Researcher: The site on this universal stress protein from Betaproteobacteria offers a strand with backbone groups available for hydrogen bonding, flanked by nonpolar side chains and a few charges. A binder has to replace the water around all of them on favorable terms.

The target sequence is: MAETRSNATGRKTLAEVEMRKILVPIDGSDAALRALAHAVELARAAGAKIVMVNVQQTLERWYAGGLLNNEALTHLRQQGEADGAKARALVDAAGLTYEFDVLFGQPGEVIARVAKEQSCIGIVMGARGLSDLDHLFLGSTAHKVIQLAEAPVTLVK

The starting minibinder, 74 residues long, is: MKKVESVELKDGKIFIRLENDDSIMIIELRPSQLTPIGILLKIQQGFDILGVDFEKYSFIIDPEKEFIKAIEKQ

How do the two meet?

Modeller: The structures here are computed, so every effect on binding is a prediction rather than a measurement. The binder's third strand pairs with the target's strand, with backbone hydrogen bonds from binder I24 to target L155 and from binder I26 to target V153. The I26 side chain rests against target I146 and L155, while binder M25, I27, Q45 and I49 gather around target P152. Binder S23 hydrogen-bonds to target H38, and binder R30 and D48 form salt bridges with target E150 and R20, respectively.

Researcher: Each trial makes substitutions in the current lead, initially the starting binder. Would F15→Q count as an affinity-maturing change?

Modeller: No, it erodes predicted affinity. Neither side chain at this second-strand position holds a steady target contact, and binder I24 even gains packing against target L155. The cost may lie within the binder, where polar glutamine could support the fold less well.

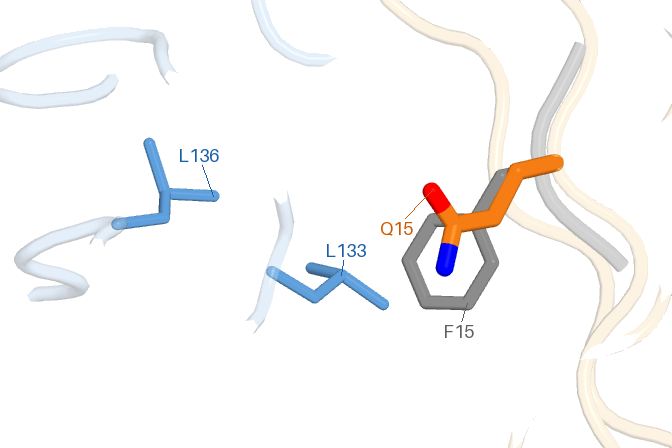
F15→Q near target L133 and L136, with the old side chain gray, the new one orange and target residues blue. The close-ups each come from a single predicted structure, whose polar contacts are dashed; only those that persist from model to model count as bonds in the text.

Researcher: If I49→E were made, would binding suffer?

Modeller: Yes, predicted binding suffers badly. I49, on the binder's first helix, lies against target I121 and P152, and with glutamate the binder has no reliable placement. Burying a charge against that nonpolar patch is probably too costly.

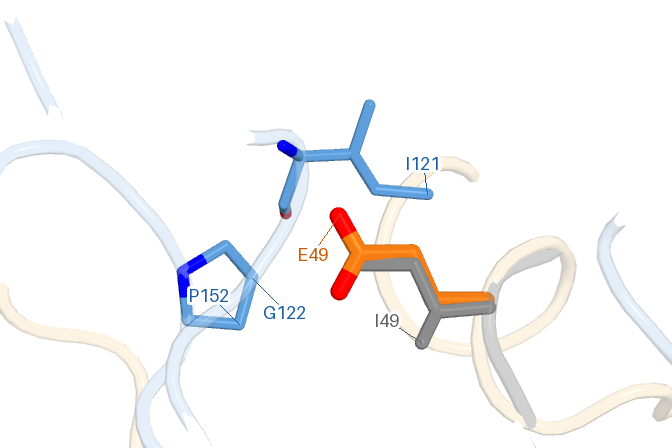
I49→E overlaid on the earlier pose, beside target I121, G122 and P152.

Researcher: Does the variant with E8→K, K13→Y, M25→G and K42→H lose affinity?

Modeller: Yes, much of the predicted affinity is lost, and the binding arrangement becomes uncertain. In the current lead, K13 touches target I146 and M25 touches target P152, while E8 and K42 make little or no contact. Glycine removes a packing side chain and may loosen the pairing strand, but the four effects cannot be separated.

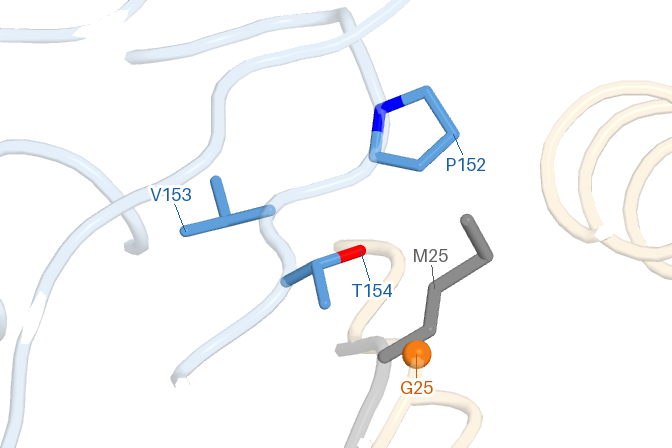
M25→G overlaid on the earlier pose, beside target P152, V153 and T154.

Researcher: What are F15→W, D22→L, K42→V and I49→L together likely to do to binding?

Modeller: Likely diminish it greatly, with no dependable complex modelled. Of the original residues, only I49 sits firmly on the target; D22 and K42 just graze target K157 and E150. Leucine keeps position 49 nonpolar while changing its shape, though any of the four could be responsible.

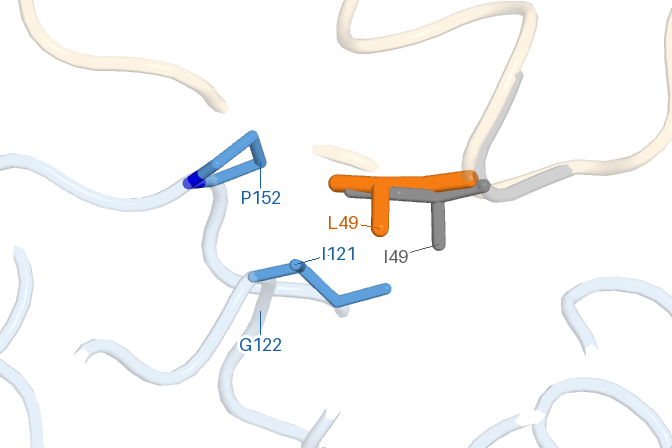
I49→L overlaid on the earlier pose, beside target I121, G122 and P152.

Researcher: Would L50→V make the binder better?

Modeller: Probably not; the prediction is far worse. L50, in the first helix, only brushes target L42, which hardly explains why the variant has no convincing placement. Valine is shorter and less suited to helices, so it may disturb the binder's own packing.

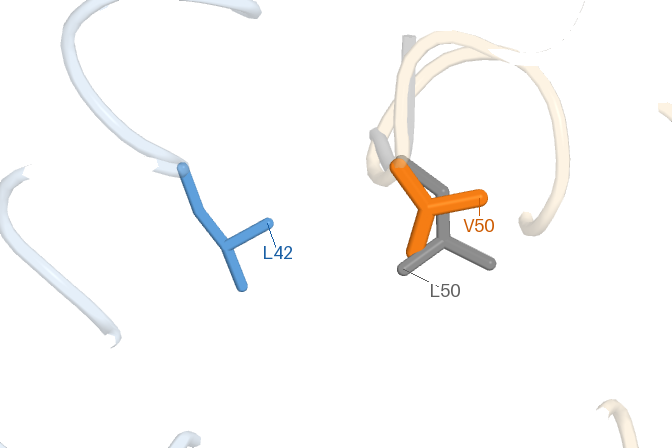
L50→V shown with target L42.

Researcher: F15→M: good idea or bad idea for binding?

Modeller: Neither, really. Predicted binding holds about steady, and the starting design remains the current lead. Methionine, like phenylalanine, makes no lasting target contact here. Set beside the glutamine result, this suggests that nonpolar character matters more than the aromatic ring.

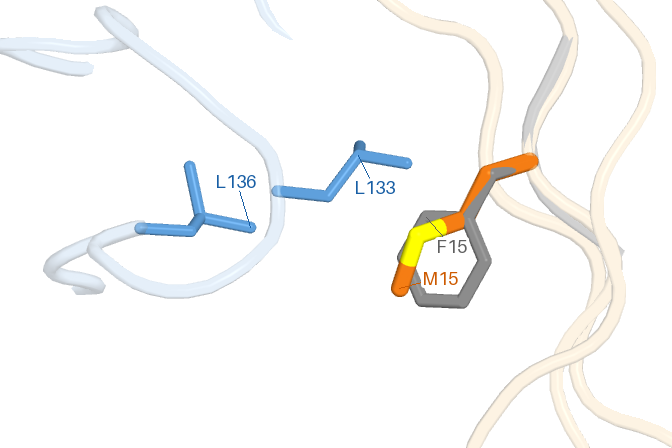
F15→M shown with target L133 and L136.

Researcher: Would combining K13→E, R17→H, K42→H and L50→M mature affinity?

Modeller: No, it sharply erodes computed affinity and leaves the pose unresolved. K13 has the clearest original contact, against target I146, where glutamate would offer a shorter nonpolar stretch. The set also removes several positive charges, but no single cause is isolated.

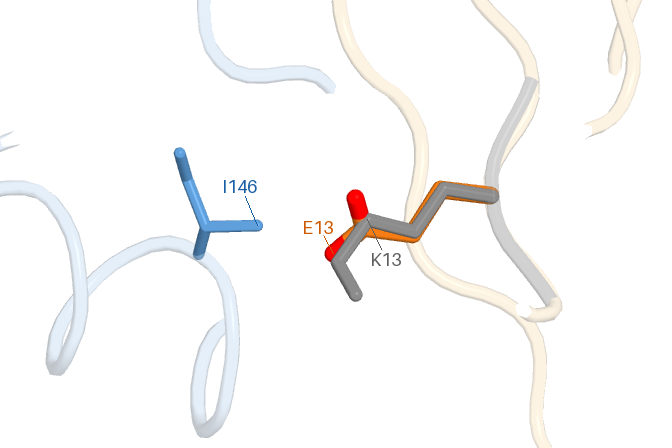
K13→E overlaid on the earlier pose, beside target I146.

Researcher: If R17→A were made alone, would binding suffer?

Modeller: Yes, it is predicted to suffer severely. R17, on the second strand, has no persistent target contact, yet the alanine variant cannot be placed with confidence. The contacts do not explain this; arginine might help organize the binder's sheet.

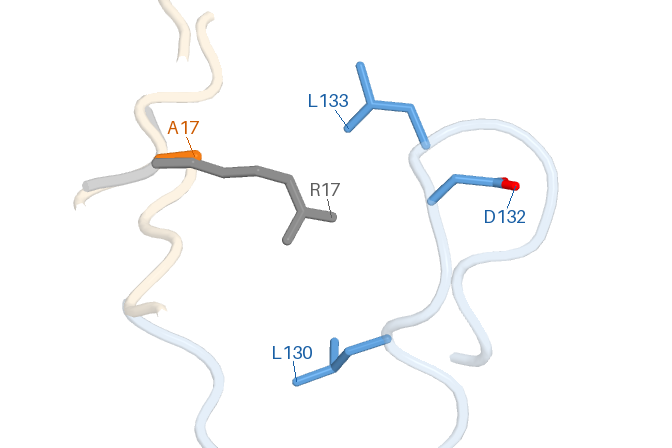
R17→A overlaid on the earlier pose, near target L130, D132 and L133.

Researcher: Does the variant with E8→K, F15→Q, R17→V and L50→Y lose affinity?

Modeller: Yes, modelled affinity falls, although the interface gains contacts. Y50 settles against target L42 and T154, where leucine only skims L42. V17 newly meets target L133, which K8 and Q15 also graze. Binder I24 reaches target L130 and L133, and binder D22 adds a backbone hydrogen bond to target K157. F15→Q, unfavorable alone, may contribute to the loss.

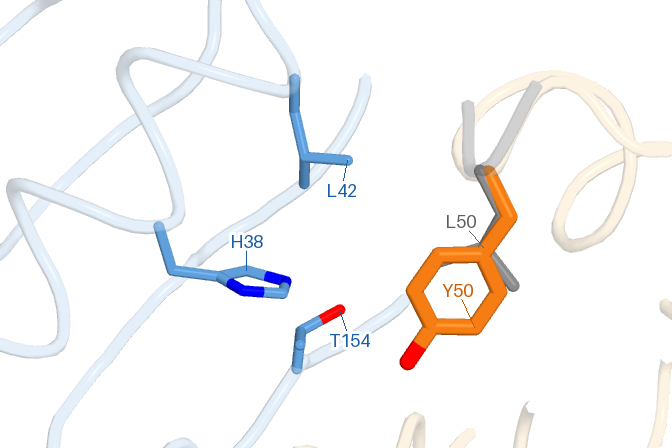
L50→Y shown with target H38, L42 and T154.

Researcher: What's R30→K likely to do to binding?

Modeller: Likely enhance it, according to the prediction, so this variant becomes the current lead. Arginine in this binder loop forms a salt bridge with target E150, whereas lysine keeps the charge but scarcely reaches that partner. The contacts do not account for the gain.

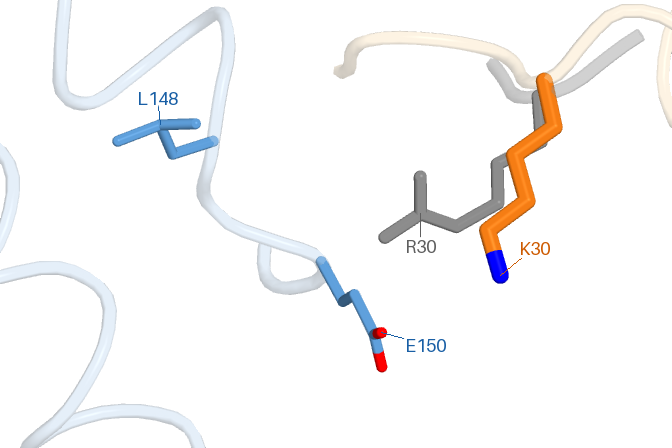
R30→K shown with target L148 and E150.

Researcher: Would I26→T make that new lead better?

Modeller: Probably not; it looks far worse, with no trustworthy pose predicted. I26 combines backbone pairing to target V153 with side-chain packing against target I146 and L155. Threonine also suits strands, but it is smaller and brings a hydroxyl to a greasy surface, which probably undermines this anchor.

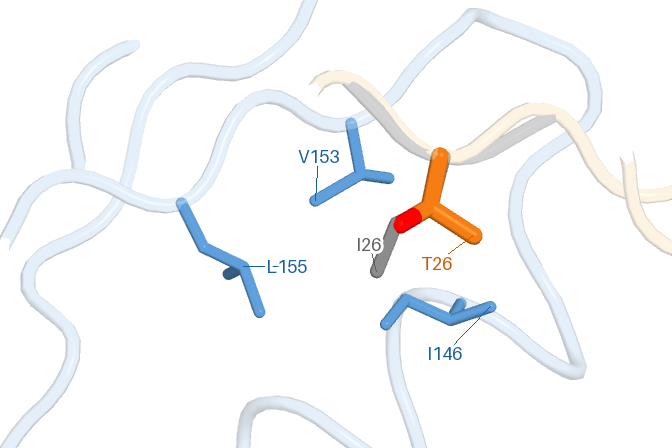
I26→T overlaid on the earlier pose, beside target I146, V153 and L155.

Researcher: I24→E, M25→R, I49→D and Q74→E together: good idea or bad idea?

Modeller: Bad idea; predicted binding drops steeply and no clear pose emerges. Q74 has no stable target contact, but I24, M25 and I49 between them meet target L155, P152 and I121. Charging all three plausibly makes them harder to bury, in keeping with I49→E, though their shares are unknown.

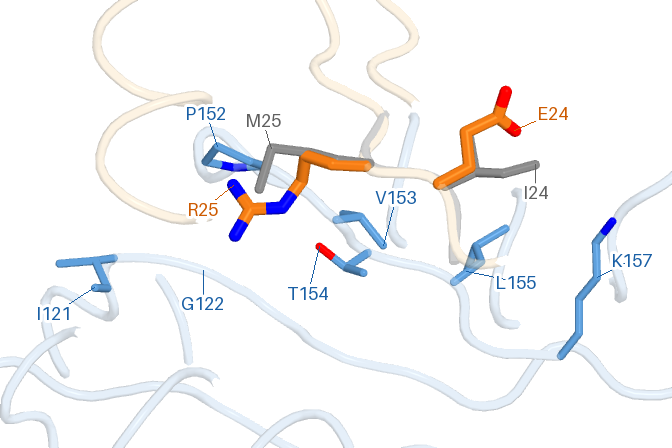
I24→E and M25→R overlaid on the earlier pose, with target residues including I121, P152, L155 and K157.

Researcher: Would S23→Q, I24→Y, I26→L and L50→W be an affinity-maturing set?

Modeller: No, expected affinity erodes heavily, and the variant's placement is uncertain. The set replaces S23, which contacts target H38 and V156, both strand-pairing isoleucines, and L50 beside target L42. Bulkier or differently branched side chains may keep the strands from fitting together, but none can be singled out.

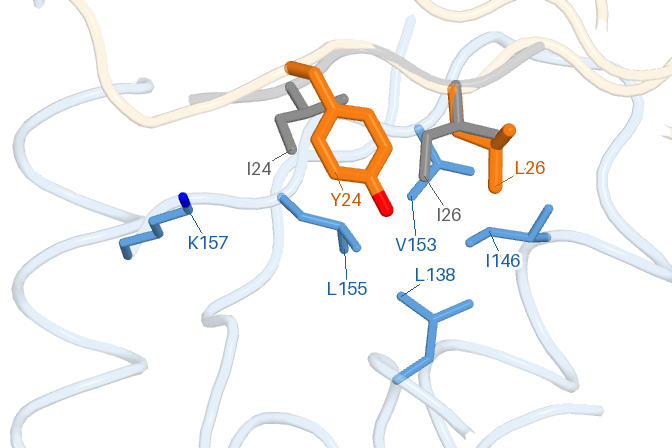
I26→L and I24→Y overlaid on the earlier pose, with target L138, I146, V153, L155 and K157.

Researcher: If Q45→M were made, would binding suffer?

Modeller: Yes, the predicted loss is large. Both side chains reach from the first helix to target P152, and binder K30 even gains a salt bridge to target E150, so the contacts leave the result unexplained. Glutamine's polar amide may suit this position in a way methionine cannot.

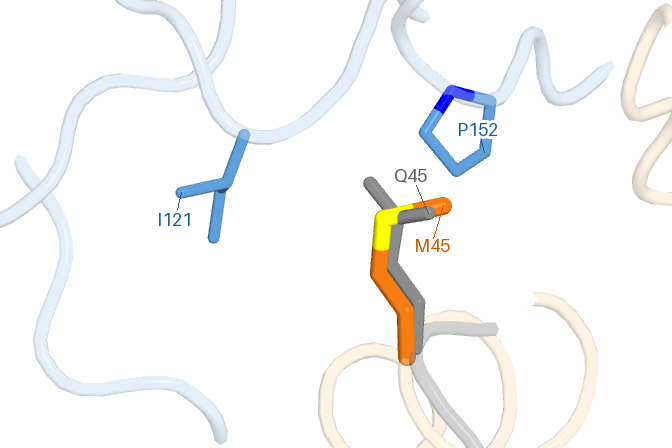
Q45→M shown with target I121 and P152.

Researcher: Does the K30→H variant lose affinity?

Modeller: Yes, computed affinity is lower. Lysine's light touch on target E150 gives way to no steady contact. Histidine is shorter than lysine or arginine and mostly neutral, so it probably complements that glutamate less well.

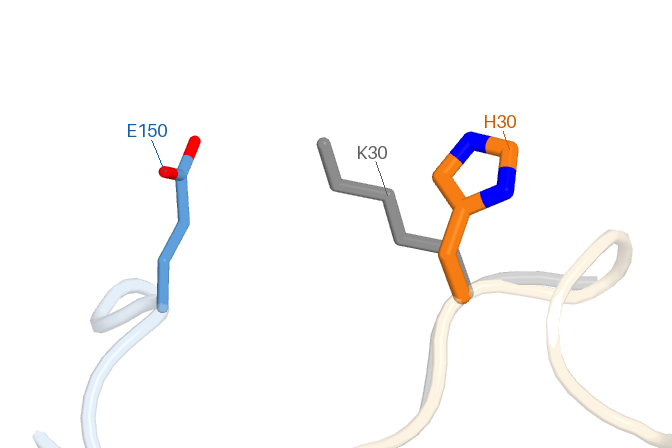
K30→H shown with target E150.

Researcher: What's D21→R likely to do to binding?

Modeller: It is predicted to diminish it. D21, in a binder loop, brushes target H38. Arginine loses that contact, and nearby binder S23 stops packing against H38 as well. A longer side chain of opposite charge may shift the loop.

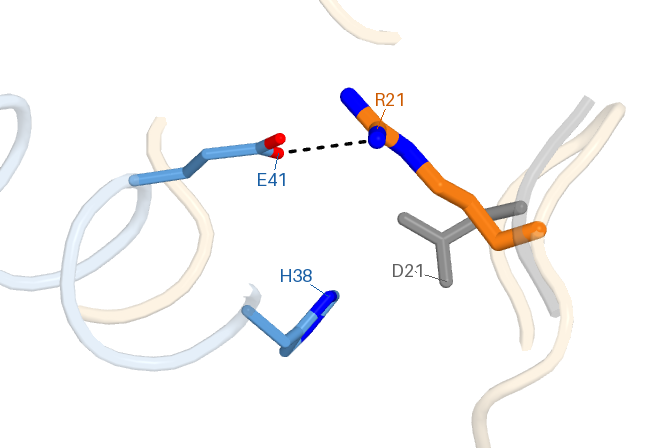
D21→R shown with target H38 and E41.

Researcher: Would E28→R make the binder better?

Modeller: Probably, yes. Predicted binding improves, and R28 joins K30 in the current lead. Glutamate on the third strand only grazes target I146 and Q147. Arginine lies along Q147 and hydrogen-bonds to the backbone of target Q147, L148 and A149, while binder K30 gains packing and a salt bridge with target E150. A long, positive hydrogen-bond donor plausibly suits the carbonyls exposed where the target's helix ends.

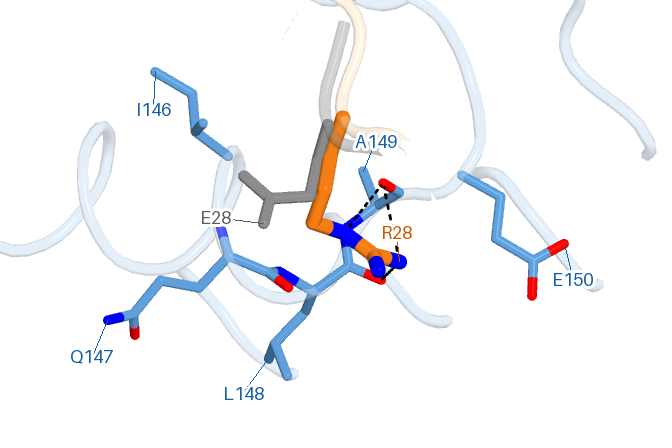
E28→R shown with target I146, Q147, L148, A149 and E150.

Researcher: I24→F: good idea or bad idea for binding?

Modeller: Bad idea; modelled binding drops a long way. The backbone hydrogen bond to target L155 survives, but the ring meets target L130 and L133 in place of isoleucine's packing on L155. That trade suggests packing directly across the paired strands matters more than reaching another patch.

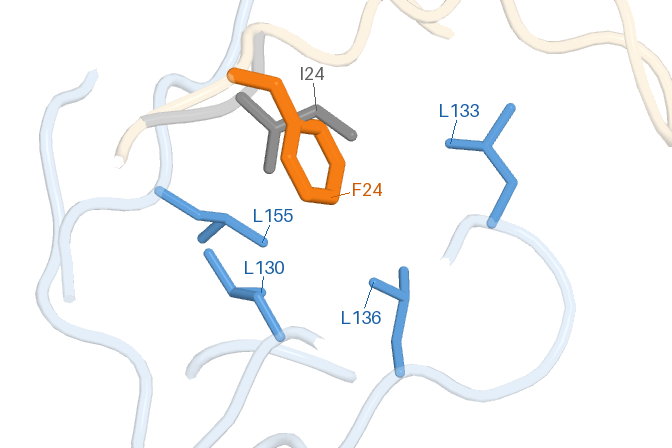
I24→F shown with target L130, L133, L136 and L155.

Researcher: Would E5→K, L41→A, I49→V and K69→E together mature affinity?

Modeller: Yes, they raise predicted affinity, and all four enter the current lead. Binder positions 5, 41 and 69 make no sustained target contact before or after. The smaller V49 stays against target I121 but gives up P152. The contacts do not explain the gain, and no one substitution can take the credit.

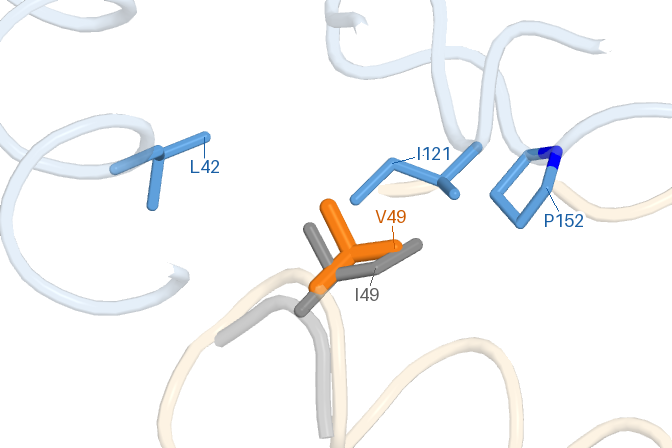
I49→V shown with target L42, I121 and P152.

Researcher: Which design is best overall?

Modeller: That one, carrying E5→K, E28→R, R30→K, L41→A, I49→V and K69→E. It is predicted to bind far better than the start, with a confidently modelled interface.

Its sequence is: MKKVKSVELKDGKIFIRLENDDSIMIIRLKPSQLTPIGILAKIQQGFDVLGVDFEKYSFIIDPEKEFIEAIEKQ

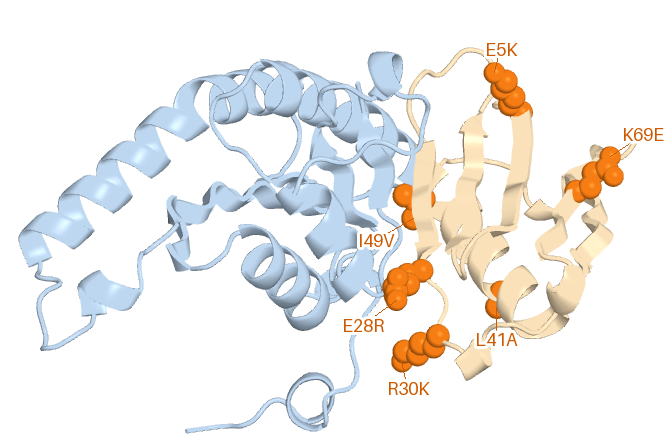
The whole final complex, with the target pale blue, the binder pale orange and side chains that differ from the start as orange spheres.

Researcher: What does this target want from a binder?

Modeller: The predictions favor a binder strand paired with target V153 and L155, with isoleucine at binder positions 24 and 26 covering target L155 and I146. Binder M25, I27 and Q45 surround target P152, and a compact nonpolar residue at binder position 49 meets target I121. At the margins, the best design keeps S23 hydrogen-bonded to target H38 and K13 against target I146.

They also favor long, positive side chains near the end of the target's helix: arginine at binder position 28 against target Q147, and lysine at 30 paired with target E150. Both contacts persist in the best design, although R28's hydrogen bonds to the target backbone do not.

They argue against charge at binder position 49, threonine at 26, an aromatic ring at 24, methionine at 45, histidine at 30 and arginine at 21. They also favor keeping binder R17, L50 and a nonpolar residue at 15, which appear to matter despite making little or no contact with the target.